The target was a NifU N-terminal domain-containing protein of the NIF FeS cluster assembly system, from Spirochaetota: MKNAILKDHFLRPRGMGAAPDATHRAVAKSEVCNDIVRMTARIEDGILAEVRTEVYGCGYAIAGASLFNERARGMSADEAARLDPAGIAGGEGAIPGHHEHCVGLAHRAYLKIHADYREGK

The starting design was an 88-residue minibinder: GEEEGEKKFMILAAVKEGDNLKVAVRAQEEDLVALIQVEINKETKEVLGAEVSEVDTEDEENLKERLEDLIEEAKELAREYLEELQAQ

The site had two neighboring parts. On one side lay the target's helical F10, L11 and I62, with P13, M16 and C58 in nearby loops. On the other lay its strand residues I36, E54, V55 and Y56. The binder laid a four-stranded sheet across both, and its first strand made a backbone hydrogen bond to the target's V55. Every structure and binding verdict here came from prediction, not from measurement. Each variant was compared with the baseline, meaning the best design up to that point.

The first variant combined L12Y and Q37H. The binder's L12 had rested against the target's M16 and I62 and supplied the backbone bond to V55, while Q37 touched the target's Y56. Predicted affinity decreased sharply, and the starting design remained the baseline. No reliable complex emerged, so neither substitution could be singled out.

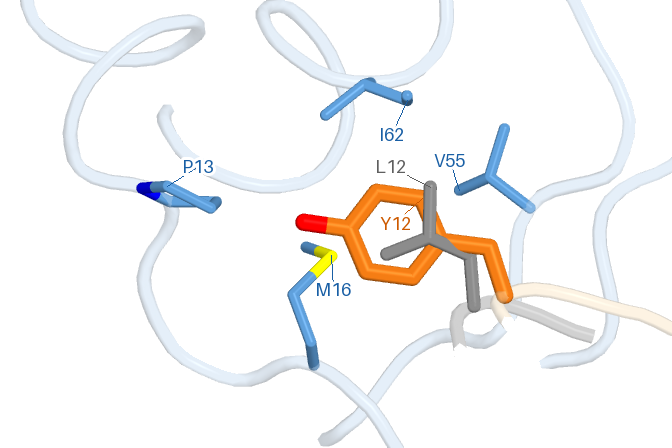
L12Y near the target's P13, M16, V55 and I62, with the old side chain gray, the new one orange and target residues blue. These views use one predicted model apiece and draw its polar contacts as dashes; the description keeps to bonds found in a majority of the models.

Next came V33A, E54S and D56E. The binder's V33 and D56 had both leaned on the target's F10 and L11, and its E54 touched F10 and hydrogen-bonded to the G59 backbone. This variant was expected to be a far weaker binder, and its placement was uncertain. Shortening two side chains and lengthening a third may have spoiled the fit around the target's F10.

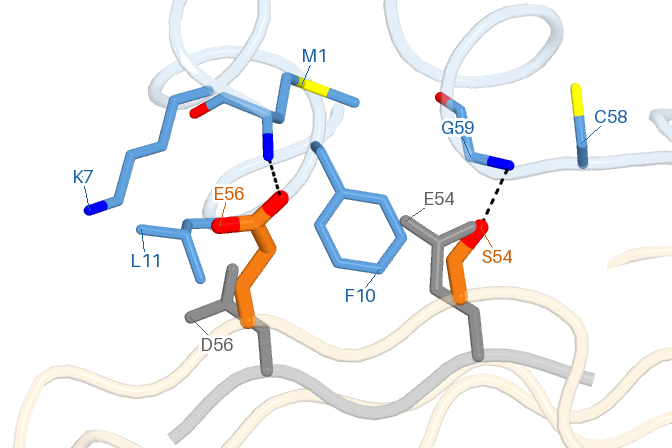
D56E and E54S near the target's K7, F10, L11 and G59.

A13F, Q37H and S53E were then tried together. The binder's small A13 had sat against the target's E54, V55 and Y56, Q37 touched Y56, and S53 had no lasting contact. The calculation strongly favored this variant, which became the baseline. F13 kept the alanine's partners and reached on to the target's I36, V37 and R38. H37 lay against the target's Y56 and G57, hydrogen-bonding to the former and to the backbone of the latter, while E53 stayed out of contact.

The phenyl ring probably covered strand surface that a methyl group had left exposed, and the histidine offered a flat ring with polar atoms, though the credit could not be divided. The gain came despite the binder's V15 losing the target's I36, L35 losing F10, and E54 losing its bond to G59.

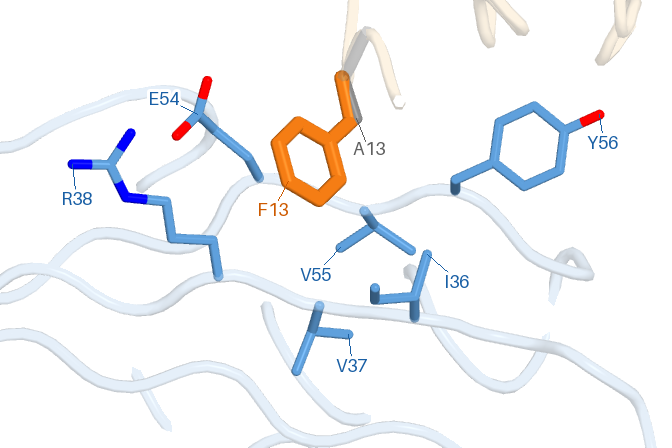
A13F with the target's I36, V37, R38, E54, V55 and Y56.

E54R was made alone, at a binder position that touched the target's F10. It was predicted to weaken binding greatly, and the model could not settle on a pose. The target's G59 and Y60 lay nearby, apparently at the start of a helix, where exposed backbone NH groups tend to welcome a carboxylate. A long, positive arginine would plausibly suit that spot poorly.

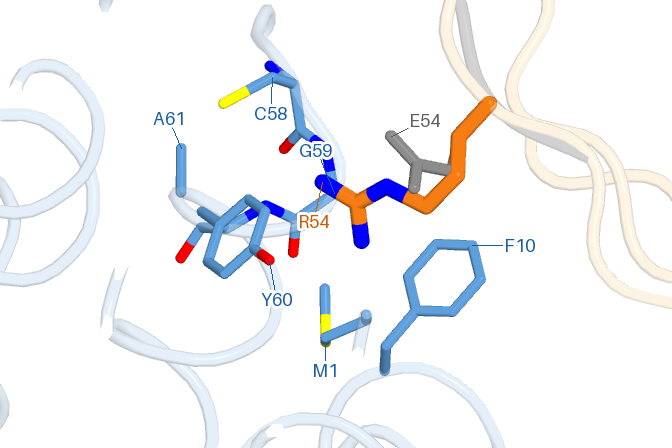
E54R, overlaid on the baseline pose, near the target's F10, G59 and Y60.

Another variant joined M10F and L12Y to E54R. The binder's M10 had touched the target's M16, L12 touched M16 and I62, and E54 touched F10. The combination was expected to hurt badly and gave no dependable structure. Since E54R had been as damaging alone, little could be learned about the two aromatic rings.

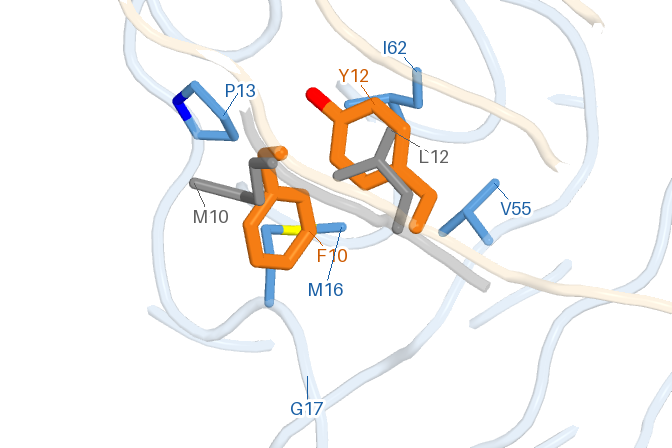
L12Y and M10F near the target's P13, M16 and I62.

L12Y and E54R were also combined with I71V, which trimmed a residue of the binder's helix that had no regular target contact. Again predicted affinity fell steeply, with no trustworthy pose. The arginine was a sufficient explanation, leaving the valine's effect unknown.

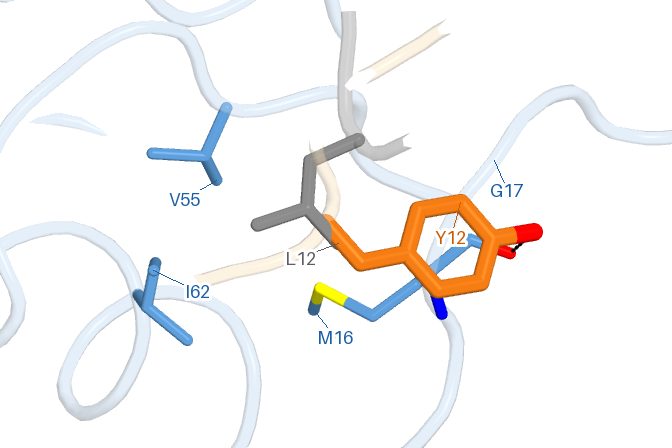
L12Y beside the target's M16, V55 and I62.

The same pair, replacing the binder's contacts with the target's M16, I62 and F10, was then tried with A78S, at another helical position off the interface. The calculation heavily disfavored this variant and could not place it reliably. E54R again masked whatever its companions did, and the baseline stood.

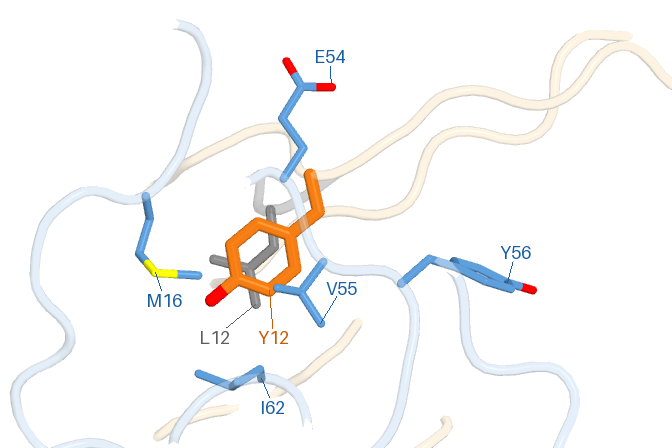
L12Y with the target's M16, V55, Y56 and I62.

L12Y was next paired with E80K. The leucine had held the target's M16, I62 and V55 backbone, whereas E80, on the binder's helix, had no steady partner. This variant was expected to be a stronger binder and became the baseline. Y12 retained M16 and I62 and added the target's P13, although the backbone bond to V55 dropped out; K80 made no lasting contact. The binder's L35 regained the target's F10 but lost I62, its E54 came against G59, and R26 slipped off P13.

Aromatic rings stack well on proline, so the tyrosine was the likelier contributor, though it was not isolated. Its earlier poor showings had all involved either E54R or a design without F13, suggesting that its value depended on its neighbors.

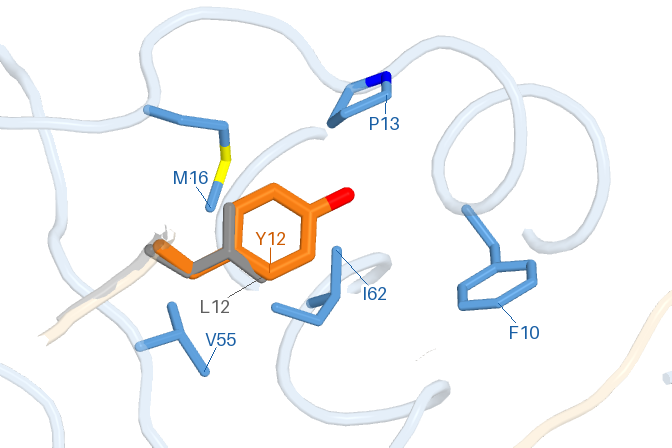
L12Y among the target's F10, P13, M16, V55 and I62.

Y12F and F13L altered both binder rings, the first lying on the target's P13, M16 and I62 and the second spanning its strands around I36 and Y56. Together they were predicted to weaken binding severely, and no clear pose remained. Leucine may have covered too little of the strand surface, but a role for the missing tyrosine hydroxyl could not be excluded.

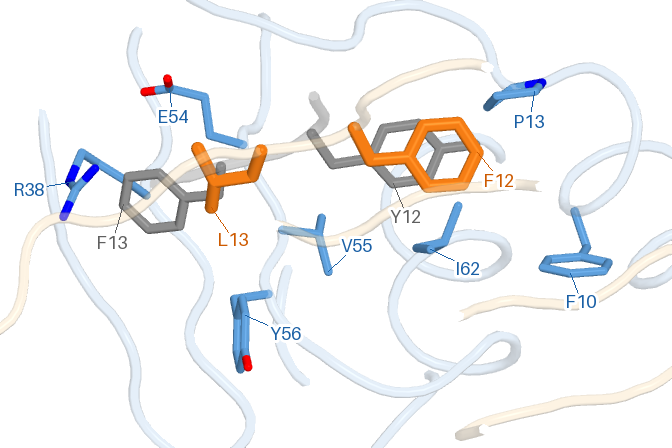
F13L and Y12F near the target's P13, R38, Y56 and I62.

K22M, H37F and E54H followed. The binder's K22 had lain against the target's Y56, H37 hydrogen-bonded to Y56 and G57, and E54 touched F10 and G59. A large decrease in predicted affinity resulted, with the binding mode unresolved. Phenylalanine could not make the histidine's hydrogen bonds, and position 54 lost its negative charge; either might have mattered.

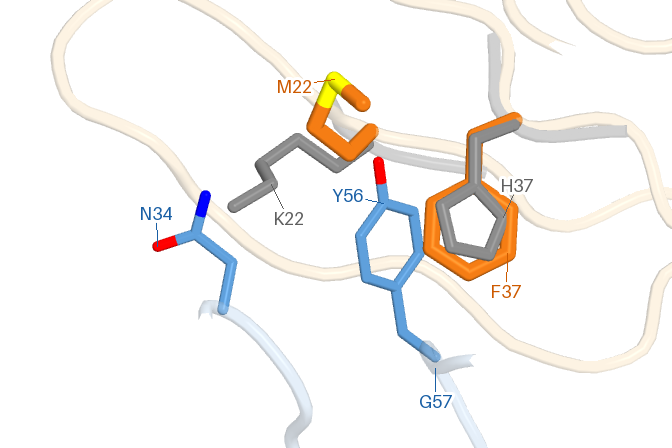
H37F and K22M, overlaid on the baseline pose, with the target's N34, Y56 and G57.

R26E and L35I changed a binder arginine that hydrogen-bonded to the target's L11 backbone and a leucine that rested on its F10 and C58. The pair was expected to hurt considerably. The binder adopted a different pose, in which neither new residue held a steady contact. Glutamate cannot donate a hydrogen bond to a backbone carbonyl, and isoleucine branches earlier than leucine, so both anchors may have been compromised.

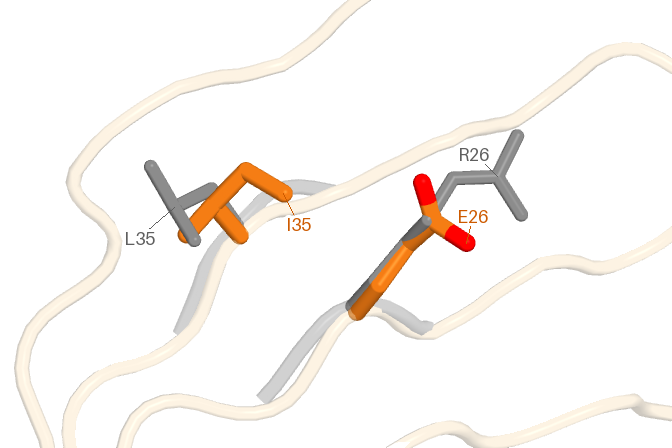
L35I and R26E, with the baseline binder overlaid on the variant's pose and no target residue near enough to draw.

F13Q came with K22V. Both original binder residues had touched the target's Y56, with F13 also extending across to I36 and R38. The variant was expected to bind much more weakly and had no convincing placement. A polar amide probably made a poor substitute for the broad ring, and valine may have been too short to reach Y56.

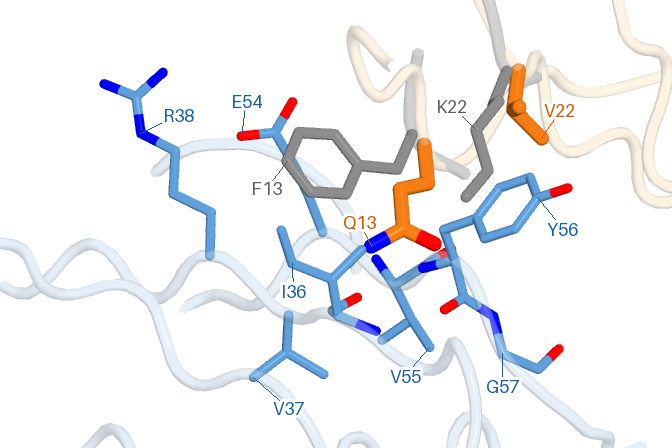
F13Q and K22V, overlaid on the baseline pose, near the target's I36, R38 and Y56.

Y12W, R26G and L35I replaced the binder residues facing the target's P13, L11 backbone and C58, respectively. They were strongly disfavored by the calculation, which found no reliable complex. Glycine removed the arginine's hydrogen bond and can destabilize a strand, while tryptophan may have been too bulky, but these effects were not separable.

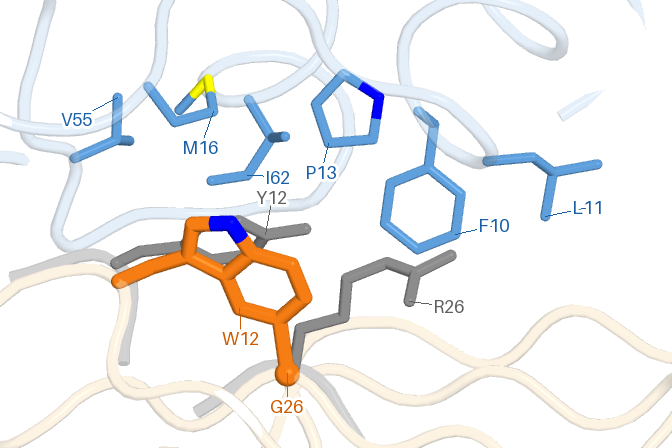
Y12W and R26G, overlaid on the baseline pose, near the target's L11, P13, M16 and I62.

K22E, R26K and D56G each altered a charged binder residue. K22 had touched the target's Y56 and R26 its L11 backbone, while D56, in this baseline, touched L11 and formed a salt bridge with the target's K7. Predicted affinity dropped markedly, and the pose became uncertain. Glycine could not keep the salt bridge, and lysine, though still positive, may not have reproduced arginine's reach.

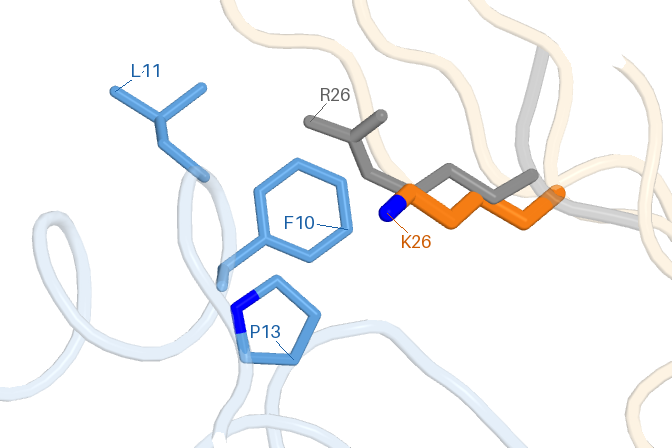
R26K beside the target's F10, L11 and P13.

A24V alone enlarged a binder alanine that sat against the target's Y56. It was predicted to weaken binding drastically, leaving no well-defined complex. Two extra methyl groups were enough, which suggested that Y56 approached the binder's sheet too closely to admit a branched side chain.

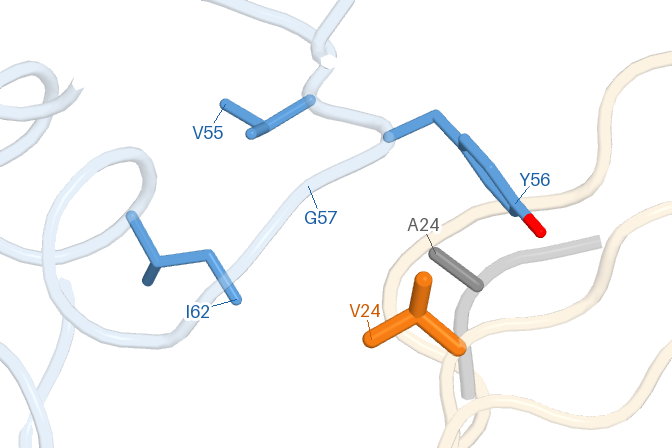
A24V with the target's V55, Y56, G57 and I62.

A78S was then tested by itself, at the binder helix position that had no steady target contact. It was expected to help, and the variant became the baseline. The serine stayed off the interface, but the binder's Y12 recovered the backbone bond to the target's V55, and R26 returned to P13. A subtle shift of the sheet was conceivable, although the contacts did not show how serine would cause it.

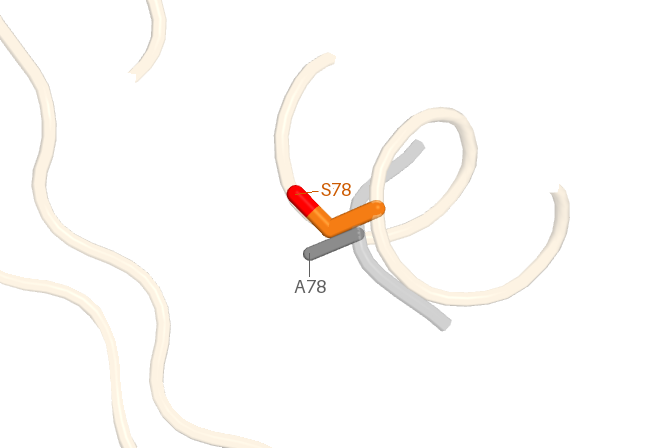
A78S, with no target residue near enough to draw.

L35M, E54R and D56Y changed three binder residues around the target's F10, which also touched C58, G59 and K7, respectively. The calculation disfavored them by a wide margin and gave no credible pose. E54R was already suspect, and tyrosine also gave up the charge pairing with the target's K7.

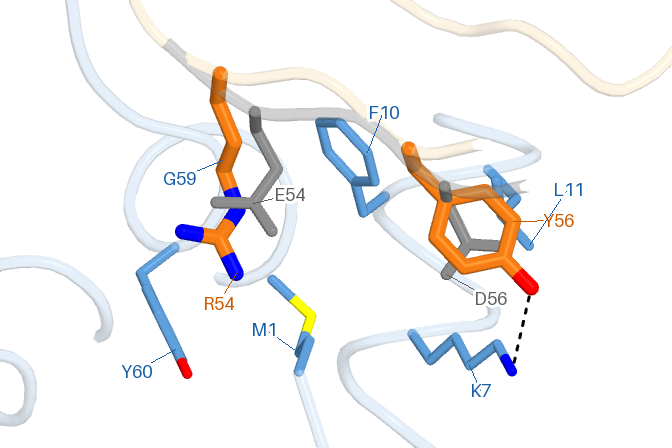
D56Y and E54R near the target's K7, F10, L11 and G59.

M10L, K22L and L35M exchanged the binder side chains lying on the target's M16, on Y56, and on F10 and C58. The result was expected to be a much weaker binder, with no dependable placement. All three replacements were hydrophobic, so shape or the lysine's charge may have mattered more than greasiness.

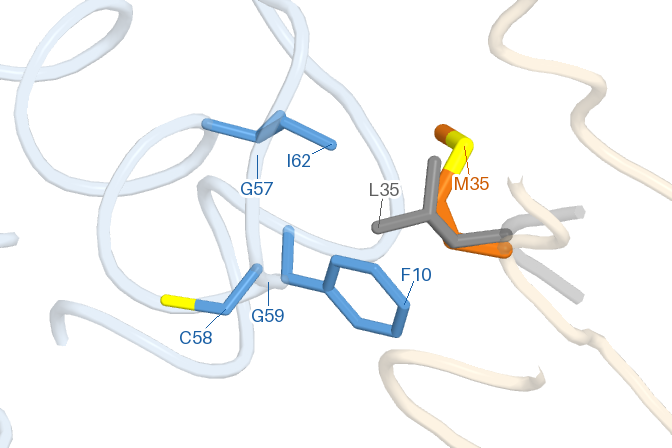
L35M near the target's F10, C58 and I62.

Y12K, E17N and E54M were made together. The binder's Y12 had covered the target's P13, M16 and I62, E17 only grazed its K29, and E54 touched F10 and G59. Predicted affinity decreased greatly, and the complex was poorly defined. Placing a charge on a nonpolar patch and removing the carboxylate near G59 were both plausible causes.

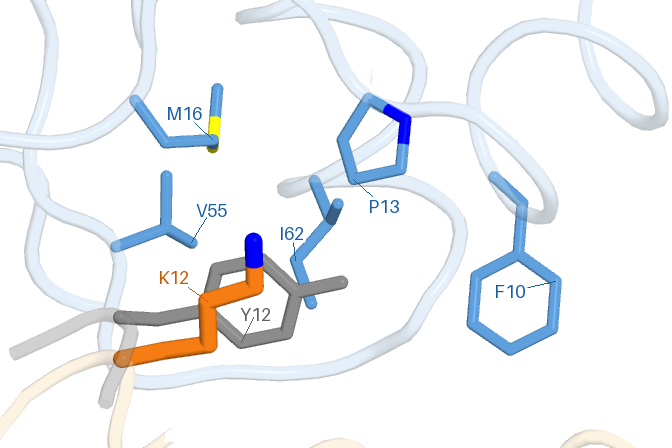
Y12K among the target's F10, P13, M16, V55 and I62.

The best design carried L12Y, A13F, Q37H, S53E, A78S and E80K. It had a confidently modelled interface and was expected to bind far more strongly than the starting design: GEEEGEKKFMIYFAVKEGDNLKVAVRAQEEDLVALIHVEINKETKEVLGAEVEEVDTEDEENLKERLEDLIEEAKELSRKYLEELQAQ

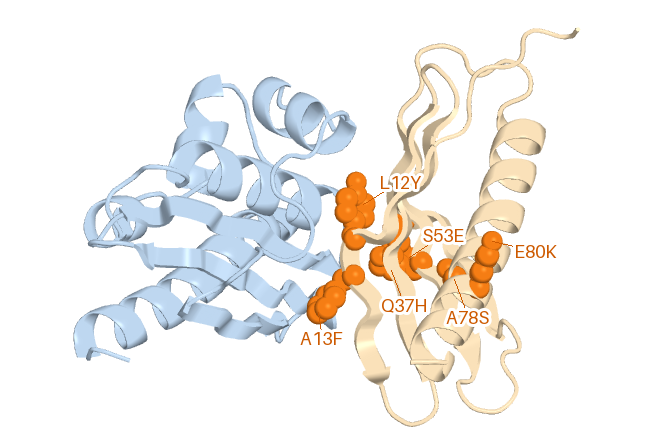
The final complex, with the target pale blue, the binder pale orange and the side chains that differ from the start as orange spheres.

Taken together, the predictions favored two adjacent aromatic residues on the binder's first strand: tyrosine at 12 over the target's P13, M16 and I62, with a backbone bond to V55, and phenylalanine at 13 across the target's I36, R38 and Y56. Around the target's Y56, they favored a hydrogen-bonding histidine at binder position 37, a small alanine at 24, and retention of K22. Near the target's F10 and L11, they favored keeping the binder's nonpolar V33 and L35, R26 as a donor to the backbone, and acids at 54 and 56, facing the target's G59 and K7.

The clearest things to avoid were arginine at binder position 54 and valine at 24, each predicted to be very damaging alone. Losing the rings at 12 and 13, the arginine at 26 or the histidine at 37 was also disfavored, though only in variants with several substitutions, so those preferences were less certain.